The target is the DUF7352 domain-containing protein from an unclassified Ketobacter.

Target sequence: MRTIHKYQVVISKEAHVIDLPESANIVHIDYLVSKRGVYMWVEVPADMMAPKQPREFRIFLTGDGIPSDASYLGTTIDQHLSEVYHVYEMLG

Starting nanobody, numbered sequentially along the chain: QVQLVESGGGLVQAGGSLRLSCAASGSDIKDYNMGWYRQAPGKQRELVAAITRRGATGYADSVKGRFTLSRDNAKNTVYLQMNSLKPEDTAVYYCNVYSRSEYWGQGTQVTVSS

Predicted structure:
């Protein structure tokens, strides 16, 4: 049995580590106006004791240089501020 | 950033019980899945119990049936009730936001004598 957890991805130049099960699958990325933040929804085993591995995520703005070892996950927009956020996983 | 302080550890005889507390500040724990971890000398930190925002729980096989994790969102606190303690449970116990690998507190020492 699997479920979906929600994780904030901090809007920052720095990579952010989230410990996720190996079988974790990112299924959606969106900006939540009420929380003023970028979030990802991740399908994971319902068993909270499943082993976890560190995974790194970064947000890039349009025009930023993106390392070749980064894998694209999705793009979302804060329509109020016209800010566009591109979310990548760092696979380095 | 939610800050977490562990308490309730101590020295106890095998077969005894302890109740650990994890008091949160800076944010409401109602928004977080939470976990209790432990680290024995020379070993890696391991997850022993976790609880979702909705109260669903999971336990490591080594503690299942002996440990009970609960949350009290009104008090911004998570509790770990540890019963039938064994010497193998001796460790520093930490709480954290589930899946967060940074911002560990000082933990609370649990020592179980035979």
């Amino acid at each position: 049995m699997r479920t979906i957890h929600k994780y904030q991805v901090v809007i920052s130049k720095e990579a952010h580590v989230i410990d996720l099960p190996e079988s974790a699958n990112i299924v959606h990325i969106d900006y939540l106006v009420s929380k003023r933040g970028v979030y990802m929804w991740v399908e994971v085993p319902a068993d909270m004791m499943a082993p976890k591995q560190p995974r790194e995520f970064r947000i890039f703005l349009t025009g930023d240089g993106i390392p070749s070892d980064a894998s694209y996950l999705g793009t979302t927009i804060d329509q109020h501020l016209s800010e566009v956020y591109h979310v990548y996983e760092m696979l380095g | 950033q939610v800050q977490l302080v562990e308490s309730g550890g101590g020295l106890v005889q095998a077969g005894g019980s302890l109740r650990l507390s994890c008091a949160a500040s800076g944010s409401d724990i109602k928004d977080y899945n939470m976990g209790w971890y432990r680290q024995a000398p020379g070993k890696q930190r391991e997850l022993v119990a976790a609880i979702t925002r909705r109260g669903a729980t999971g336990y490591a096989d080594s503690v299942k049936g002996r440990f009970t994790l609960s949350r009290d969102n009104a008090k911004n606190t998570v509790y770990l009730q540890m019963n039938s303690l064994k010497p193998e449970d001796t460790a520093v116990y930490y709480c954290n936001v589930y899946s967060r690998s940074e911002y560990w507190g000082q933990g609370t020492q649990v020592t179980v004598s035979s």

Every structure and outcome here is a computer prediction of binding, and none has been measured.

Q: What happens if the binder takes three changes together: Asp31→Trp in CDR1, and Thr52→Met and Tyr59→Val in CDR2?

A: The variant ranks far lower than the starting design, which remains the baseline. Originally, Thr52 rests against target Met48, while Asp31 and Tyr59 only graze target Lys35 and Met49, respectively. Afterward, the binder cannot be placed reliably. A longer side chain at 52 may crowd Met48, but the three effects cannot be separated.

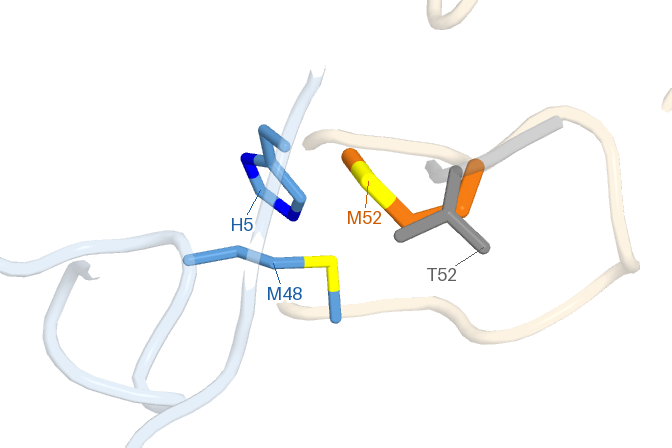
Thr52→Met beside target His5 and Met48, with the old side chain in gray, the new one in orange and target residues in blue. The close-ups each come from a single predicted structure, whose polar contacts are dashed; the text follows the consensus of the predictions, so the two can differ.

Q: What about changing only binder position 31, with Asp31→Ser?

A: This scores below the baseline and is dropped. Asp31 lies at the edge of contact with target Lys35, and with serine no dependable binding arrangement emerges. The negative charge may offer a useful attraction to the lysine even without a close pairing.

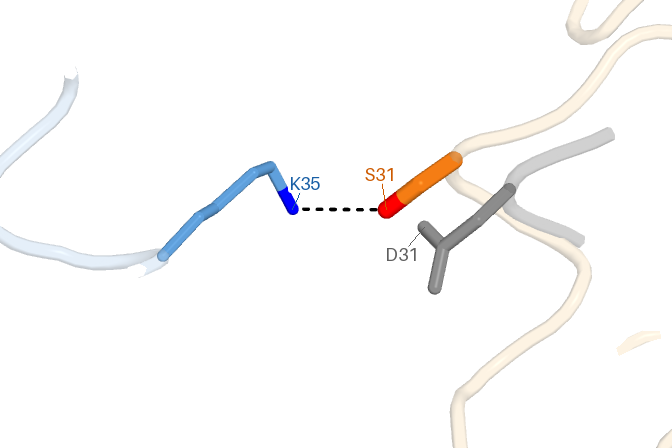
Asp31→Ser, shown with target Lys35.

Q: One step along CDR1, how does Tyr32→Asp fare?

A: It is predicted to strengthen binding and becomes the baseline. Neither side chain keeps a consistent contact with the target. Elsewhere, however, binder Asp28 gains a salt bridge to target Lys35, and binder Glu102 gains a hydrogen bond to target His16. The benefit seems indirect, perhaps arising from a shift in the loop's shape or charge.

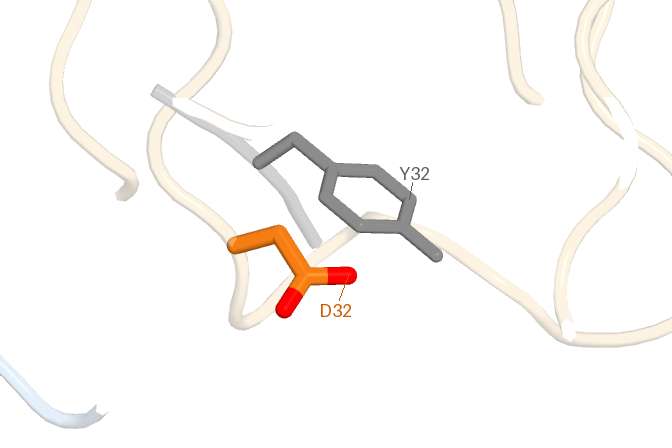
Tyr32→Asp, with no target residue near enough to be drawn.

Q: In the binder's CDR3, what does Ser99→Gly do?

A: It is expected to hurt greatly, so serine stays. Ser99 lies against target Tyr7 and hydrogen bonds to the backbone of target Asp19, including through its own backbone. With glycine, the binder's placement becomes uncertain. Glycine can still make backbone bonds, so lost side-chain contacts or extra flexibility may be the trouble in this version of the loop.

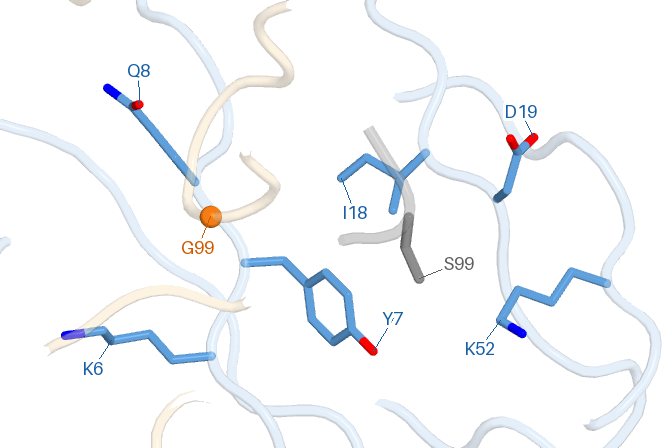
Ser99→Gly, overlaid on the earlier design's pose, with target residues including Tyr7, Ile18 and Asp19.

Q: Suppose the binder's neighboring aromatic residue becomes aliphatic, with Tyr98→Ile?

A: The variant scores far below the baseline and is set aside. Tyr98 presses against target Met48 and Lys52, and hydrogen bonds to both Lys52 and the Met48 backbone. The isoleucine variant has no convincing docked position. Isoleucine is hydrophobic, but it lacks the ring's reach and the hydroxyl, which probably both matter here.

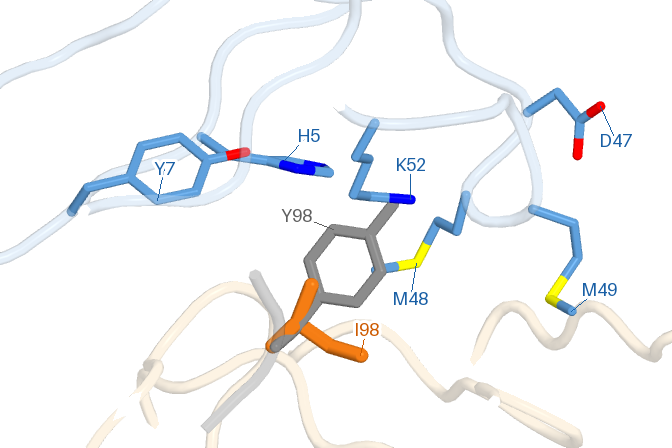
Tyr98→Ile among target residues including His5, Met48 and Lys52.

Q: How does a positive charge farther along CDR3, from Tyr103→Lys, affect the binder?

A: Binding is predicted to weaken, and the baseline stands. Tyr103 lightly brushes target Val10 and His16, whereas lysine finds no lasting partner. The salt bridge from binder Asp28 to target Lys35 also disappears. The ring may help position the binder more than its light contacts suggest.

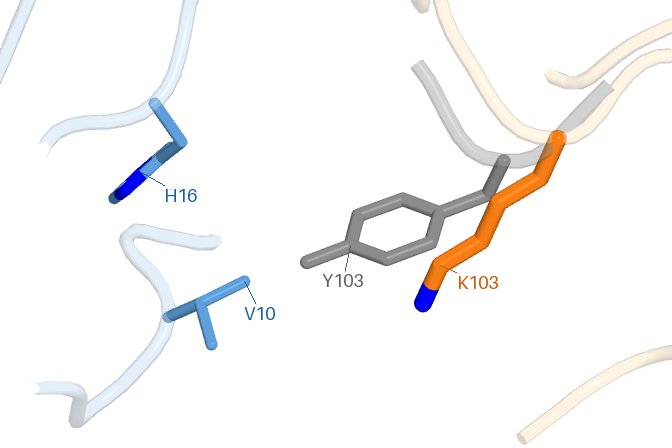
Tyr103→Lys near target Val10 and His16.

Q: Back at binder position 98, what comes of Tyr98→Val?

A: It ranks lower, so tyrosine is kept. Valine still touches target Met48 but gives up the hydrogen bond to its backbone and all contact with target Lys52. Binder Ser101 now meets target Val17, while binder Glu102 loses its bond to target His16. Together with isoleucine, this suggests that hydrophobicity alone is insufficient, though the contacts do not explain why valine costs less.

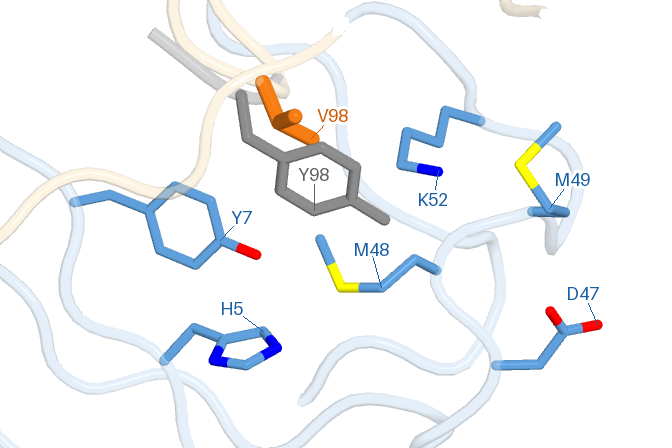
Tyr98→Val with target residues including His5, Met48 and Lys52.

Q: What if the binder combines Lys30→Arg in CDR1 with Ser99→Gly and Glu102→Lys in CDR3?

A: The combination scores above the baseline, and all three changes carry forward. Glu102 contacts target His16 and the Val17 backbone; its replacement, Lys102, instead forms a salt bridge with target Glu14. Gly99 keeps the backbone-to-backbone bond with target Asp19 but loses serine's other contacts. Position 30 has no stable target partner either way, and binder Asp28 loses its salt bridge to target Lys35.

The new charge pair is a plausible source of the gain, but no variant isolates it. Notice that Ser99→Gly scores very poorly alone: a change that is costly by itself can still belong to a favorable combination.

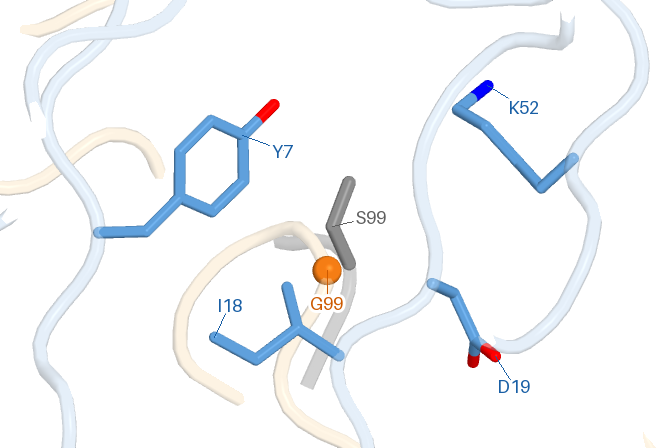
Ser99→Gly beside target Tyr7, Ile18, Asp19 and Lys52.

Q: How does a larger hydrophobic residue in CDR2, from Ala50→Ile, compare?

A: It ranks far lower and is discarded. Binder Ala50 sits against target Met48, and with isoleucine the complex no longer takes a well-defined form. Alanine's methyl group probably fills the available space already, leaving little room for a branched chain.

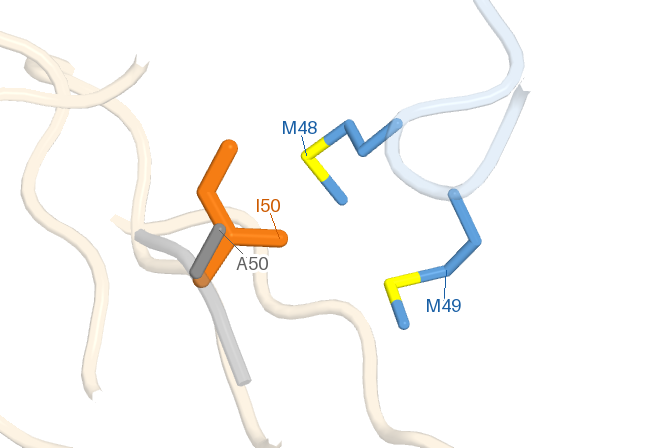
Ala50→Ile next to target Met48 and Met49.

Q: What follows from one change in each binder loop: Asp31→Glu, Thr52→Val and Ser101→Arg?

A: Predicted binding weakens sharply, and none is kept. In the baseline, Asp31 skims target Lys6 and Lys35, Thr52 touches target Met48, and Ser101 hydrogen bonds to the backbone of target Val17. The variant yields no trustworthy arrangement to compare. Arginine's bulk, the loss of threonine's hydroxyl or glutamate's extra length could each contribute.

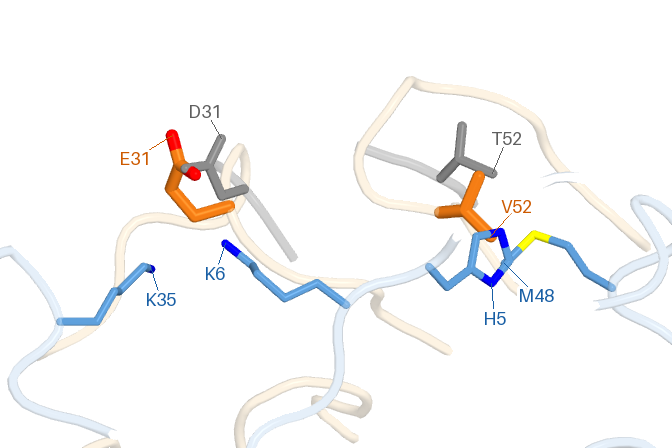
Thr52→Val and Asp31→Glu, overlaid on the earlier design's pose, with target His5, Lys6, Lys35 and Met48.

Q: And if the binder takes three aromatic residues, through Asn33→Tyr, Ala56→Trp and Gly99→Tyr?

A: This variant scores far below the baseline, which stays in place. Asn33 in CDR1 hydrogen bonds to target His5 and nestles against both His5 and Met48; Tyr33 retains only the packing against His5. Position 56 in CDR2 hardly reaches target Met48 with either side chain. Tyr99 keeps the backbone bond to target Asp19 and adds contact with target Tyr7 and Ile18.

Elsewhere, target Lys52 gains hydrogen bonds with binder Tyr37 and the Tyr98 backbone but loses the one with Tyr98's side chain. The bonds from binder Asp28 to target Lys35 and from binder Ser101 to target Val17 also vanish. The rings may shift the binder enough to outweigh what they add.

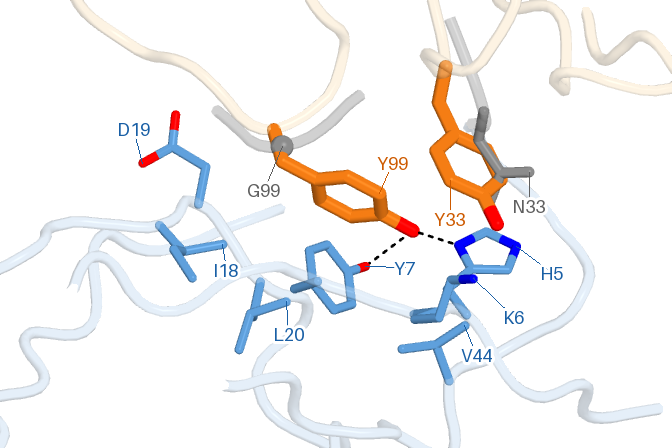
Gly99→Tyr and Asn33→Tyr with target residues including His5, Tyr7, Ile18 and Asp19.

Q: What does Asn33→His do as the binder's only change?

A: It is expected to hurt substantially and is not adopted. Histidine still lies against target His5 and Met48, but the hydrogen bond to His5 is gone. Binder Asp32 gains salt bridges to target Lys6 and Lys35, while binder Lys102 trades its bridge with target Glu14 for contact with target His16. Asparagine's compact amide seems to supply a bonding geometry that the ring does not reproduce.

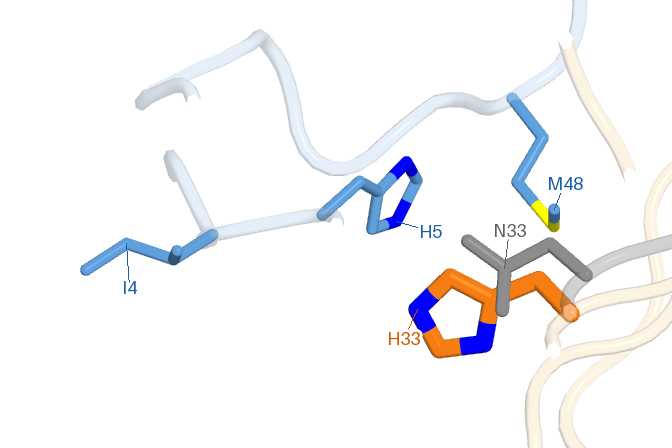
Asn33→His beside target Ile4, His5 and Met48.

Q: How about a smaller polar residue there, with Asn33→Ser?

A: This also ranks far lower, so asparagine remains. Serine preserves a hydrogen bond to target His5 but loses the packing against His5 and Met48. New salt bridges, from binder Asp31 to target Lys35 and binder Asp32 to target Lys6, do not compensate. Read alongside histidine, the result suggests that position 33 needs both the bond and the close fit.

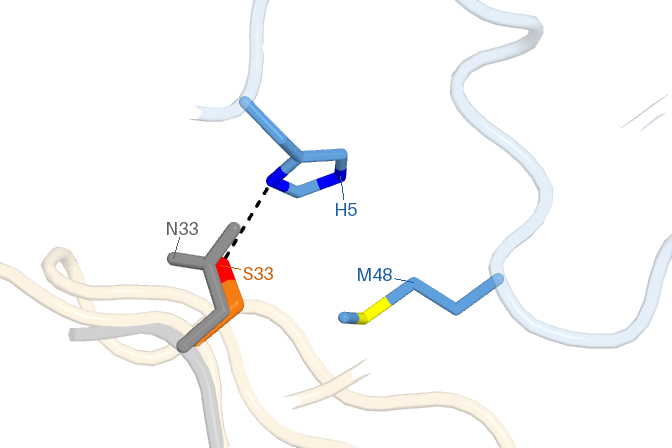
Asn33→Ser with target His5 and Met48.

Q: Where does Ser101→Tyr, in CDR3, leave the binder?

A: It scores below the baseline and is left behind. Serine's hydrogen bond to the backbone of target Val17 gives way to ring contacts with target Val17, Asp19 and Pro54. Binder Lys102 also loses its salt bridge to target Glu14. The broader contact apparently does not repay the loss of those polar links.

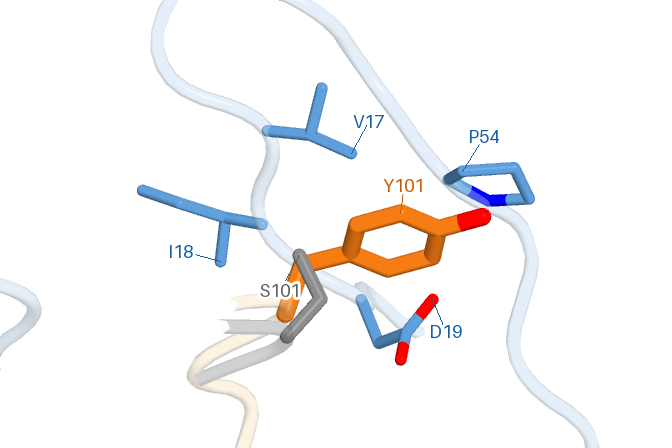
Ser101→Tyr among target Val17, Ile18, Asp19 and Pro54.

Q: What is the effect of Gly99→Thr in the same binder loop?

A: It is predicted to weaken binding greatly, and glycine stays. Threonine touches target Tyr7, but the backbone bond to target Asp19 is lost, as is the bond from binder Asp28 to target Lys35. Threonine branches close to the backbone, which may disfavor the shape needed to pair with Asp19.

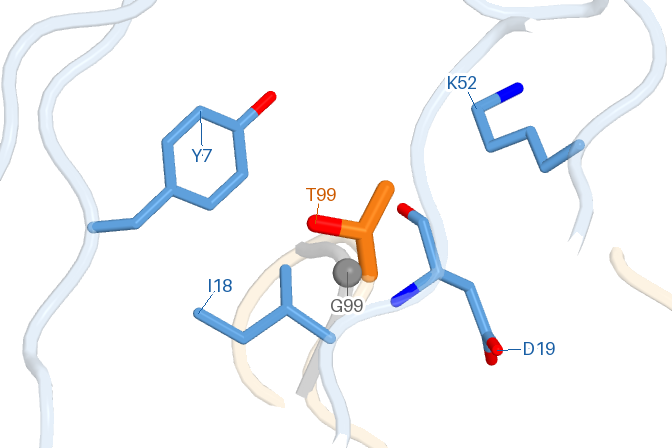
Gly99→Thr beside target Tyr7, Ile18, Asp19 and Lys52.

Q: What happens when an acidic side chain in the binder's CDR1 is lengthened, with Asp28→Glu?

A: The variant ranks about level with the baseline, which is retained. Both residues hydrogen bond to target Lys35 through their backbone, which probably explains why side-chain length matters little.

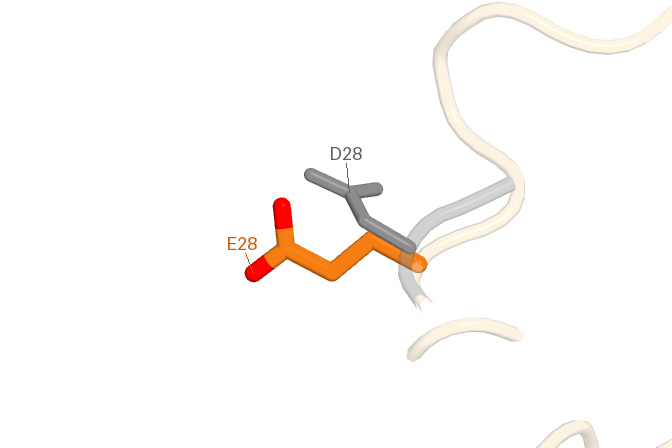
Asp28→Glu, with no target residue close enough to appear.

The best design overall carries Lys30→Arg, Tyr32→Asp, Ser99→Gly and Glu102→Lys. It ranks far higher than the start, and its interface is predicted with moderate confidence.

Final sequence: QVQLVESGGGLVQAGGSLRLSCAASGSDIRDDNMGWYRQAPGKQRELVAAITRRGATGYADSVKGRFTLSRDNAKNTVYLQMNSLKPEDTAVYYCNVYGRSKYWGQGTQVTVSS

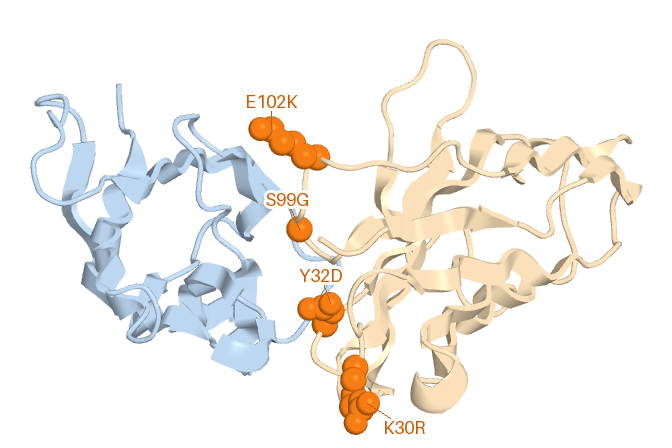
The whole final complex, with the target in pale blue, the binder in pale orange and side chains that differ from the start as orange spheres.

The predictions favor a binder that fits closely around target Met48, using Asn33, Ala50, Thr52 and Tyr98, with framework Leu47 against target Met49. Position 33 does best with a compact amide that both packs and hydrogen bonds to target His5. Position 50 favors a small side chain, and position 98 favors tyrosine, whose ring and hydroxyl engage target Met48 and Lys52. Thr52 is changed only in combinations, so its own requirements are less clear.

Along the rest of CDR3, the favored arrangement pairs the backbone at 99 with target Asp19, bonds a small polar Ser101 to the target Val17 backbone, and sets aromatic Tyr103 against target Val10. Binder Lys102 complements target Glu14, though it is supported only as a set with Arg30 and Gly99. In CDR1, aspartate is preferred to serine at 31 and to tyrosine at 32, while position 28 accepts either acid.

The predictions argue against added bulk at binder position 50, aliphatic replacements at 98, threonine or an unaccompanied change to glycine at 99, and large residues at 101. At position 33, they disfavor giving up either the hydrogen bond or the packing, even when new salt bridges appear nearby.